Designing a Nanobody Against a Bacterial Coiled-Coil Protein

The target is a bacterial coiled coil domain-containing protein.

Target sequence: MDKRTEFVEKLSAQMVEWDVQIEQLRDKAEASSAEEKFDYAQTIDALQLKRDQAAKKLQGIAMASEDEWKDMKDGAEQIWSEVKTFFRETIVKTQ

Starting nanobody: QVQLQESGGGLVQAGGSLRLSCAASGNIALILSVGWYRQAPGKEREFVAAITVSGRIFYADSVKGRFTISRDNAKNTVYLQMNSLKPEDTAVYYCASYWHKYWGQGTQVTVSS

The predicted pose of the binder on its target:
Amino acid sequence: MDKRTEFVEKLSAQMVEWDVQIEQLRDKAEASSAEEKFDYAQTIDALQLKRDQAAKKLQGIAMASEDEWKDMKDGAEQIWSEVKTFFRETIVKTQ
Amino acid sequence: QVQLQESGGGLVQAGGSLRLSCAASGNIALILSVGWYRQAPGKEREFVAAITVSGRIFYADSVKGRFTISRDNAKNTVYLQMNSLKPEDTAVYYCASYWHKYWGQGTQVTVSS
């Protein structure tokens, strides 16, 4: 498996974990008061936006030329780190 | 920074209607999630209704069927249409945004019996 494919699969696996966290918040919201549902919905909207922005970056790497994707790698790792921190902090704030 | 300003409060007889507005200004390039809250004298502030940036709408049970929330994105304004008003709806109504970071100054609604 080439290095680009390994990189894309690694980042994709992290995105699956973010999707699971979003779904867990949706499940919690279902059993909650209307005010709590609104609070969860604001959080879910913010997390979904970050997750979707990361997905666009990953798609760009998967479709880039060999030289282009290597130049994008460090930036993508920084974005993933920032999104991971955003998820952690935002989920804690909601709970 | 975002500023929120409520308007449309007043005195109305029971069974009447009012429409509140929450106008957003300042650095608001984005559509905002807005919640309406109310506080009667001597009581804790309580949730009334909300609309999210994605368009989801929530109502407290006490107002469901009587109040309708809507948004006009061109005016950066959220409305609360309050029908079939009751004396127990008497309160100062506040709009809030961004996980309660920004609050308006409030508008008084008084419903006489």
């Amino acid at each position: 498996m080439d290095k680009r494919t390994e990189f894309v699969e690694k980042l994709s696996a992290q995105m699956v974990e973010w999707d699971v966290q979003i779904e867990q918040l949706r499940d919690k919201a279902e059993a909650s008061s209307a005010e709590e549902k609104f609070d969860y919905a604001q959080t879910i909207d913010a997390l979904q936006l970050k997750r979707d922005q990361a997905a666009k970056k990953l798609q760009g790497i998967a479709m880039a030329s060999e030289d282009e994707w290597k130049d994008m790698k460090d930036g993508a790792e920084q974005i993933w780190s920032e999104v991971k921190t955003f998820f952690r902090e935002t989920i804690v704030k909601t709970q | 920074q975002v500023q929120l300003q409520e308007s449309g409060g007043g005195l109305v007889q029971a069974g009447g209607s009012l429409r509140l507005s929450c106008a957003a200004s300042g650095n608001i390039a984005l559509i905002l999630s807005v919640g309406w809250y109310r506080q009667a004298p001597g009581k804790e502030r309580e949730f009334v209704a909300a609309i999210t940036v994605s368009g989801r709408i929530f109502y407290a049970d006490s107002v469901k069927g009587r109040f309708t929330i809507s948004r006009d994105n061109a005016k950066n304004t959220v409305y609360l249409q309050m029908n079939s008003l009751k004396p127990e709806d008497t309160a100062v109504y506040y709009c809030a945004s961004y996980w309660h970071k920004y609050w308006g100054q409030g508008t008084q609604v008084t419903v006489s019996s």

Residues are numbered sequentially along each chain, without an antibody numbering scheme. All structures and outcomes here are model predictions, untested by experiment.

The nanobody starts out lying against a helical stretch of the target. Its framework residue F47 covers target A34, E35 and F38, while S33 in CDR1 meets target F38 and Q42. In CDR2, A50 and T52 touch target F38, F58 lies across target K37, F38 and A41, and V53 and S54 reach target D45. W99 in CDR3 rests on target Q42, T43 and A46, hydrogen bonding to the first two. Each design below changes the running best, which is initially this nanobody.

Design 1. Taken on its own, Y98R in CDR3 appears binding-neutral in the model. The tyrosine only grazes target Q42, whereas arginine hydrogen bonds to its backbone. Binder W99, however, loses its hydrogen bond to target T43, which may cancel the gain. The change is not kept.

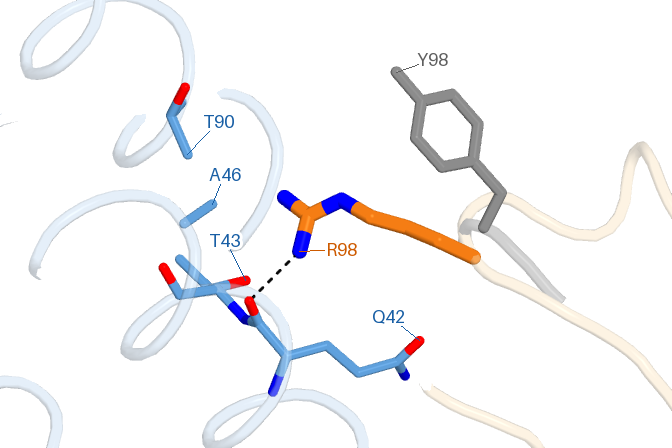
Y98R near target Q42, T43, A46 and T90, with the old side chain gray, the new one orange and target residues blue. In every panel, a dashed line is a polar contact in that particular model; the description keeps to bonds found in a majority of the models.

Design 2. Once F58L is in CDR2, predicted affinity is far lower. The phenylalanine spans target K37, F38 and A41, and with leucine no reliable binding arrangement emerges. A smaller, branched side chain probably cannot cover this patch as a flat ring does.

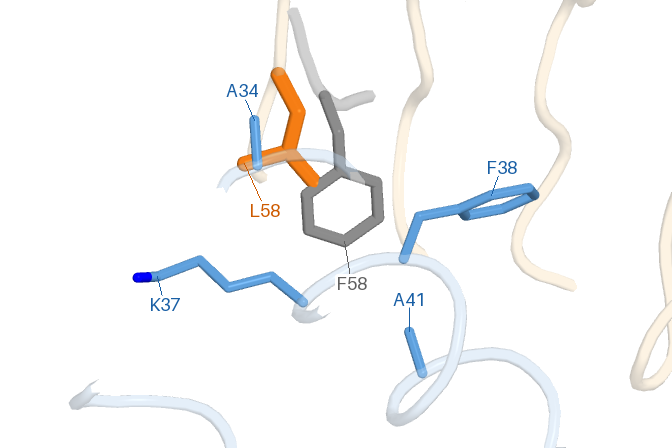
F58L beside target A34, K37, F38 and A41.

Design 3. With A50I and Y59K introduced in CDR2, computed affinity falls sharply. Alanine sits against target F38 and tyrosine just reaches target A34, but the variant has no dependable placement. Isoleucine may crowd F38, although the two changes cannot be judged separately.

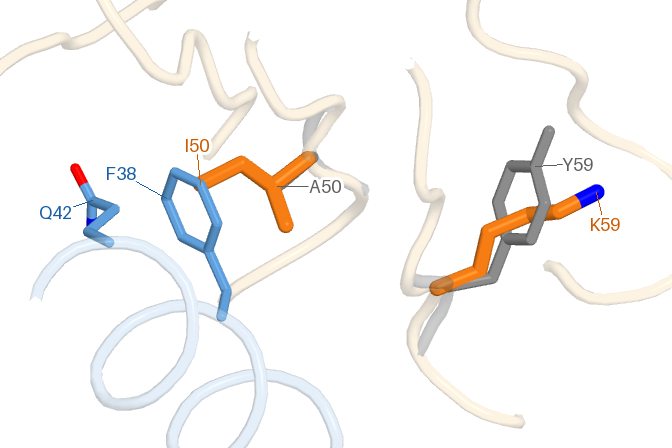
A50I and Y59K overlaid on the earlier pose, near target F38 and Q42.

Design 4. The binder with G35L in CDR1 is expected to bind much less avidly than the running best. Glycine lies at the very edge of target F38, and the leucine variant finds no convincing fit. The absence of a side chain may be what leaves room for the target's ring.

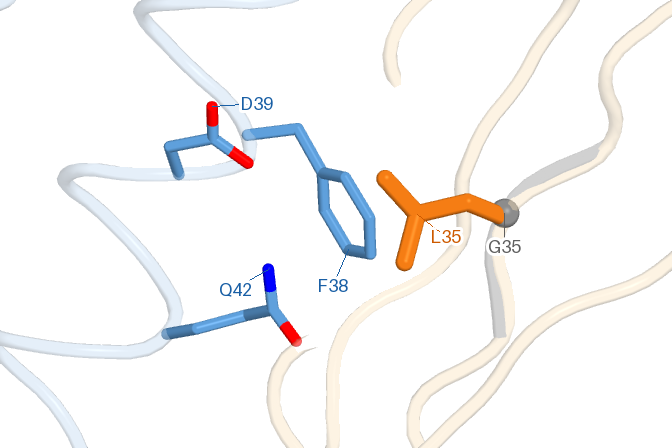
G35L overlaid on the earlier pose, near target F38, D39 and Q42.

Design 5. By itself, S33L in CDR1 appears to disfavor binding strongly in the model. Serine fits against target F38 and Q42, while leucine leaves the complex poorly defined. Space here seems too tight for the extra bulk.

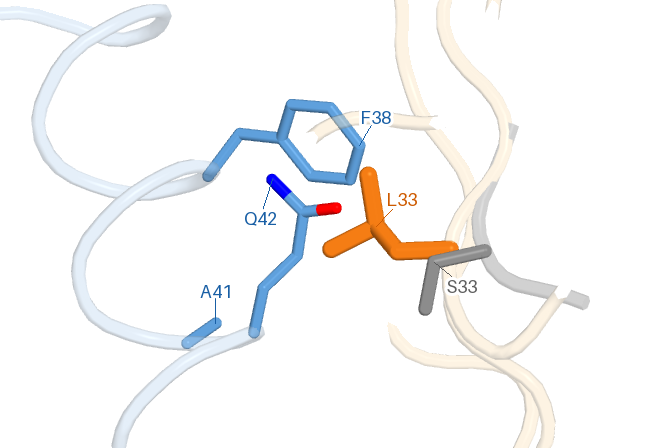
S33L overlaid on the earlier pose, near target F38, A41 and Q42.

Design 6. Once V53A is in CDR2, predicted affinity is essentially unchanged. Alanine gives up most of valine's contact with target D45, while binder L30 picks up target L49. A hydrophobic group against a carboxylate probably contributes little. The starting nanobody remains the running best.

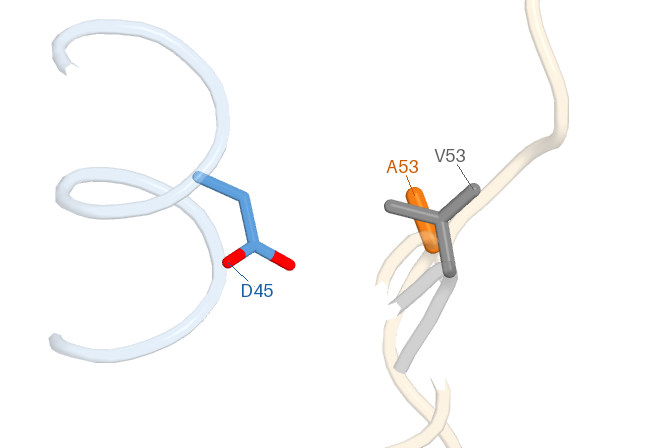
V53A beside target D45.

Design 7. With H100R introduced in CDR3, computed affinity rises. Histidine hardly reaches target D39, but the longer, positively charged arginine forms salt bridges with both target E35 and D39. These acids lie one helical turn apart, close enough for one side chain to engage both. This becomes the running best.

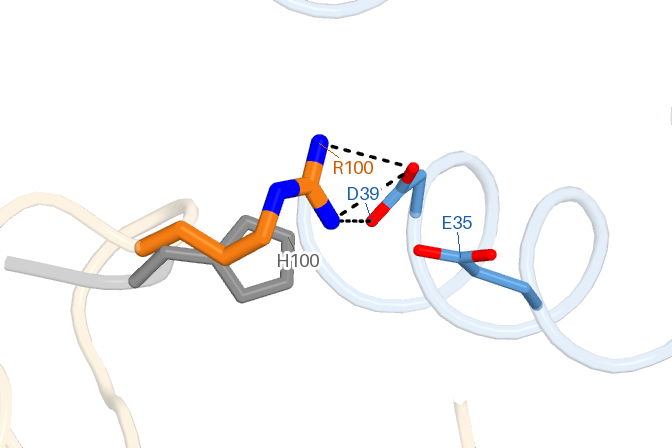
H100R beside target E35 and D39.

Design 8. The binder with A50Y in CDR2 and W99Y in CDR3 is predicted to bind far less avidly than the running best. In that design, A50 touches target F38, and W99 covers target Q42, T43, A46, T90 and K93. The variant cannot be placed reliably. Crowding at 50, reduced coverage at 99 or both could be responsible.

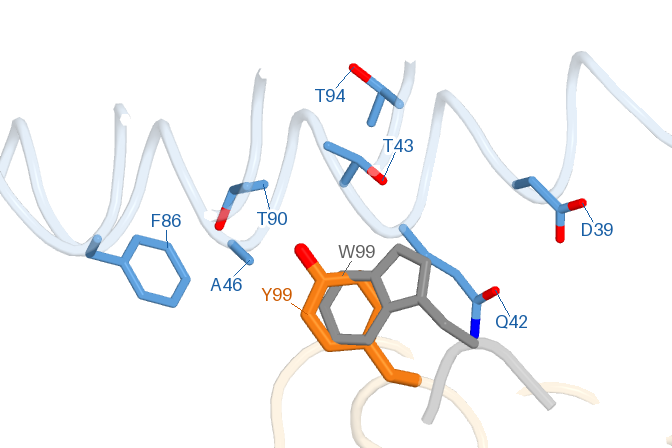
W99Y among target D39, Q42, T43, A46, F86, T90 and T94.

Design 9. F58L, now added alone to the binder carrying R100, appears in the model to disfavor binding. Leucine keeps target K37 and F38 but misses A41. Binder Y37 gains contact with target E35, while binder R56 comes near the like-charged target R26. The loss is milder than in design 2, perhaps because R100 helps hold the binder in place.

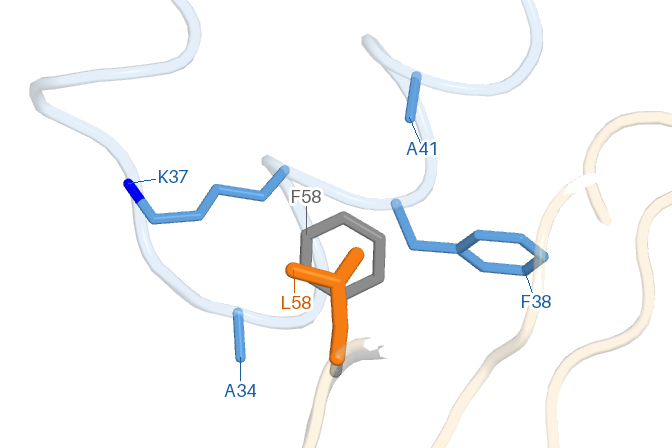
F58L beside target A34, K37, F38 and A41.

Design 10. Once S54D in CDR2 and W99F in CDR3 are in the sequence, predicted affinity is about the same. Aspartate replaces serine's hydrogen bonds to target D45 with a like-charge encounter. Phenylalanine retains target Q42 and T43 but loses A46, T90, K93 and the hydrogen bond to T43, and binder F47 slips off target F38. A new salt bridge from binder R56 to target D45 may compensate. Neither change is kept.

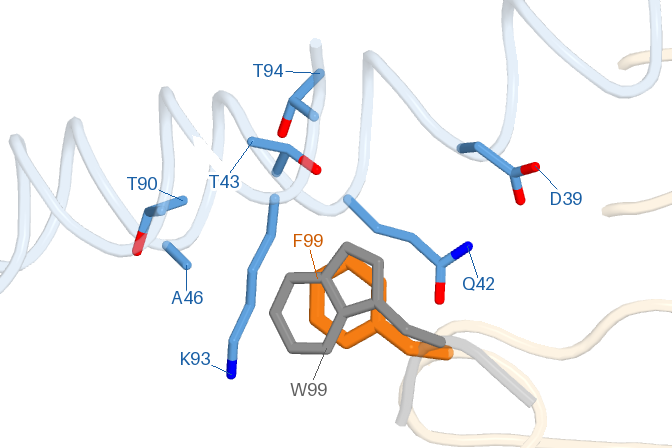
W99F among target D39, Q42, T43, A46, T90, K93 and T94.

Design 11. With G35R introduced in CDR1, computed affinity drops steeply. Where glycine skims target F38, arginine yields no credible complex, despite the acidic target residues nearby. Together with G35L, this suggests that size is the obstacle.

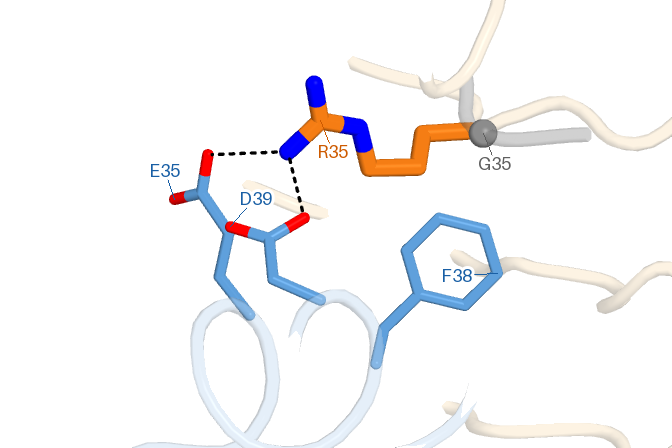
G35R near target E35, F38 and D39.

Design 12. The binder with S33Q in CDR1 and F58W in CDR2 is expected to bind much less avidly than the running best. Both changes enlarge residues that lie against target F38, and no clear binding position results. Either could overfill the space.

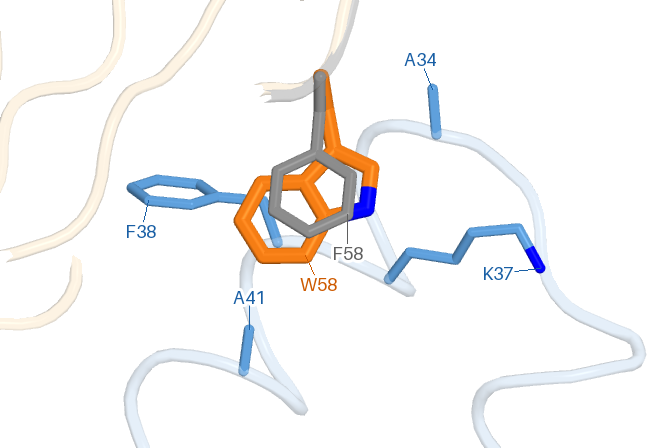
F58W overlaid on the earlier pose, near target A34, K37, F38 and A41.

Design 13. Taken on its own, S33R in CDR1 is predicted to disfavor binding heavily. Arginine keeps target Q42 but loses F38. Binder W99 loses target A46 and its hydrogen bond to T43, and binder S54 loses its backbone hydrogen bond to target D45. New contacts, from binder Y37 to target E35 and W99 to target D39, evidently do not compensate. Bulk at 33 again seems disruptive.

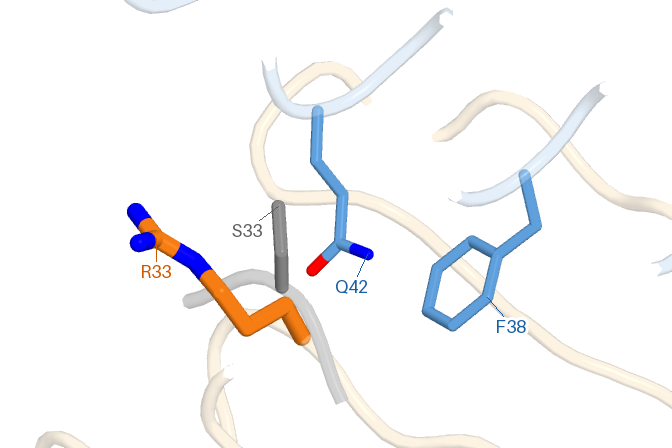
S33R beside target F38 and Q42.

Design 14. Once F58N is in CDR2, modelled affinity is far lower. Small, polar asparagine replaces the ring covering target K37, F38 and A41, and the binder's placement becomes uncertain. This patch seems to need a broad nonpolar partner.

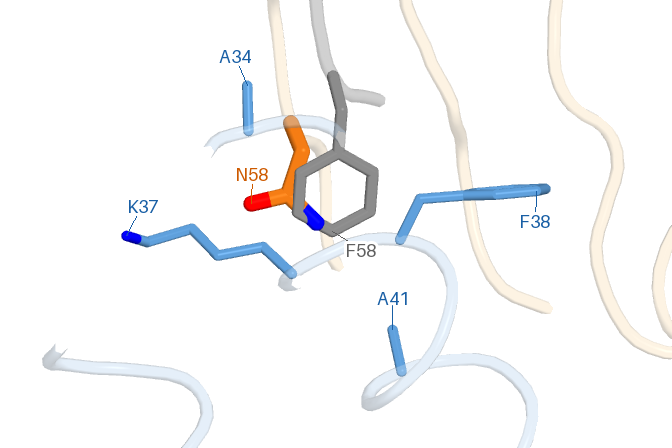
F58N beside target A34, K37, F38 and A41.

Design 15. With S33G in CDR1 and Y98N in CDR3 introduced, computed affinity rises. Glycine only brushes target F38 and Q42, and N98 makes a backbone hydrogen bond to target Q42, which tyrosine scarcely touched. Binder L32 now lies against target Q42 and A46. Binder W99 gives up A46 but hydrogen bonds to the backbone of target D39, while binder S54 loses its backbone bond to target D45. Smaller residues may let the loops settle more snugly, though neither change can be credited alone. Both join R100 in the running best.

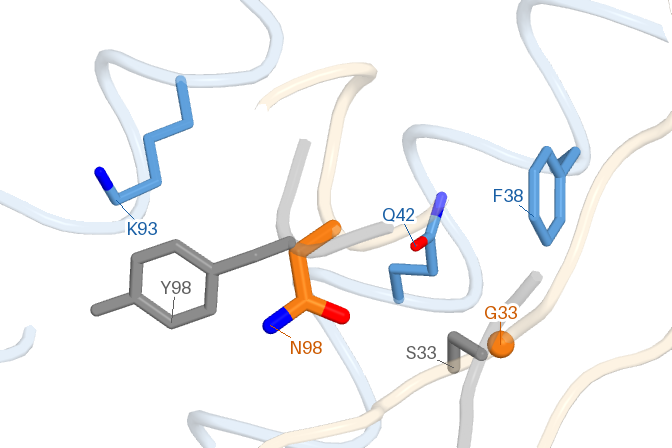
S33G and Y98N near target F38, Q42 and K93.

Design 16. The binder with A50Y in CDR2 and W99R in CDR3 is predicted to bind far less avidly than the running best, with no trustworthy pose. Tyrosine may crowd target F38. Arginine replaces the ring spanning target D39, Q42, T43, T90 and K93, and may be repelled by that lysine. Their effects cannot be separated.

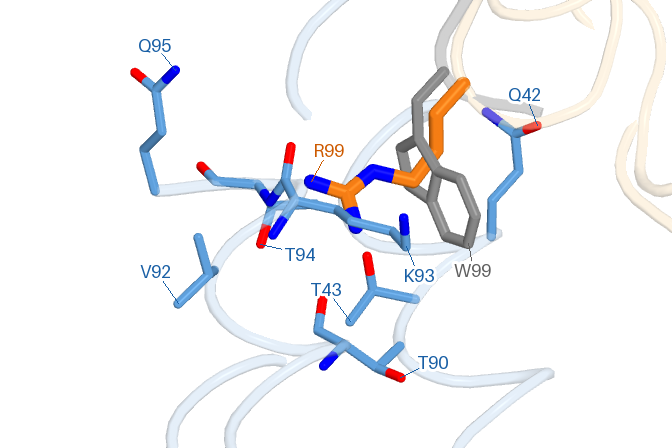
W99R overlaid on the earlier pose, near target Q42, T43, T90, V92, K93, T94 and Q95.

Design 17. Taken together, F58T in CDR2 and R100A in CDR3 appear to disfavor binding in the model. Threonine touches target A34 and K37 but loses F38 and A41, and alanine forfeits both salt bridges. Binder Y37 and T52 gain target E35 and A41, respectively. The contacts do not explain why this loss is milder than that of F58N.

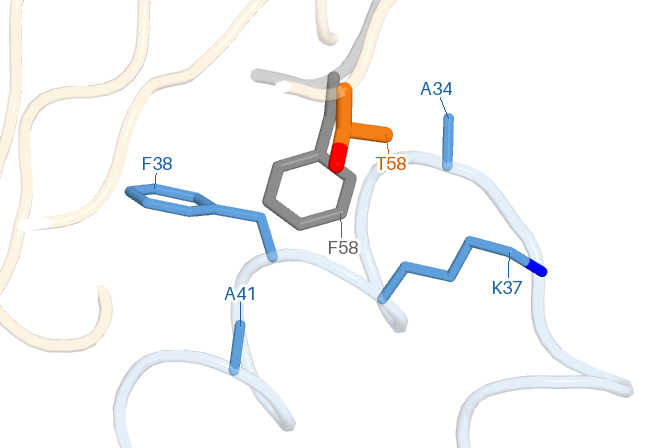
F58T beside target A34, K37, F38 and A41.

Design 18. Once V34P in CDR1 and T52F in CDR2 are in the sequence, predicted affinity is much lower. Both original residues border target F38. The binder now sits differently, with F52 on target E9, S12, A13 and V16, and P34 making no lasting contact. Proline's backbone restriction or phenylalanine's bulk may spoil the original fit.

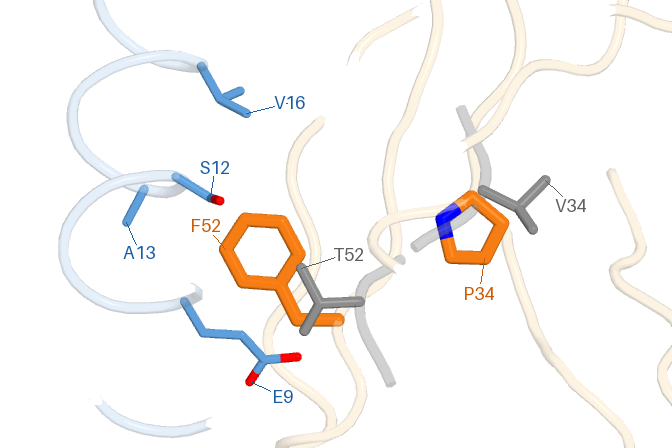
T52F and V34P with the old binder overlaid on the new pose, near target E9, S12, A13 and V16.

Design 19. With V34T introduced in CDR1, computed affinity holds steady. Threonine resembles valine in shape and makes the same marginal contact with target F38, so its hydroxyl seems to add nothing. The change is not kept.

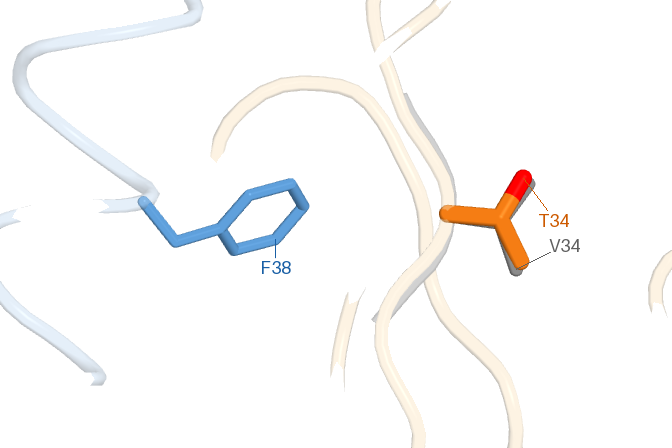
V34T beside target F38.

The best overall is design 15, carrying S33G, Y98N and H100R. It is predicted to bind far better than the starting nanobody, with moderate confidence in the modelled interface.

Final sequence: QVQLQESGGGLVQAGGSLRLSCAASGNIALILGVGWYRQAPGKEREFVAAITVSGRIFYADSVKGRFTISRDNAKNTVYLQMNSLKPEDTAVYYCASNWRKYWGQGTQVTVSS

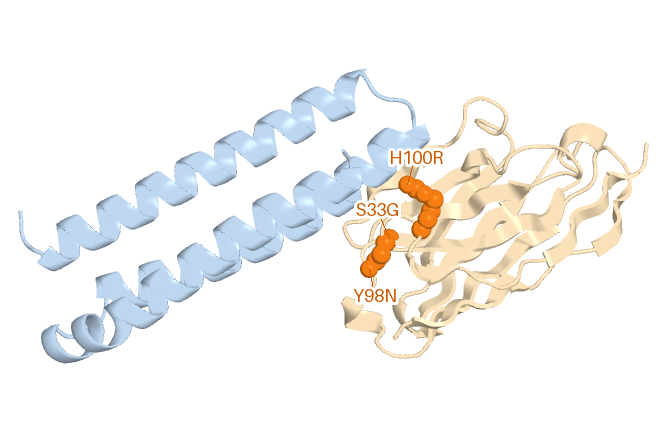
The final complex, with the target pale blue, the binder pale orange and side chains that differ from the start as orange spheres.

The predictions favor a binder that surrounds target F38 with a mix of aromatic and small residues. F47 and F58 supply the rings, and no replacement tried at 58 matches phenylalanine. Glycine at 33 and 35, alanine at 50 and threonine at 52 appear to leave the necessary room. Enlarging any of these four is disfavored, although the evidence for 50 and 52 comes only from paired changes. The same caveat applies to avoiding proline at 34.

Around this core, the predictions favor arginine at 100 to pair with target E35 and D39, and nonpolar L32 and compact N98 beside target Q42. Tryptophan at 99 reaches from target D39, Q42 and T43 to T90 and K93, though phenylalanine is tolerated there alongside S54D. S54 offers a hydrogen bond to target D45, at an edge that seems more forgiving. Above all, the models favor keeping the ring at 58, placing positive charge opposite target E35 and D39, and avoiding extra bulk around target F38.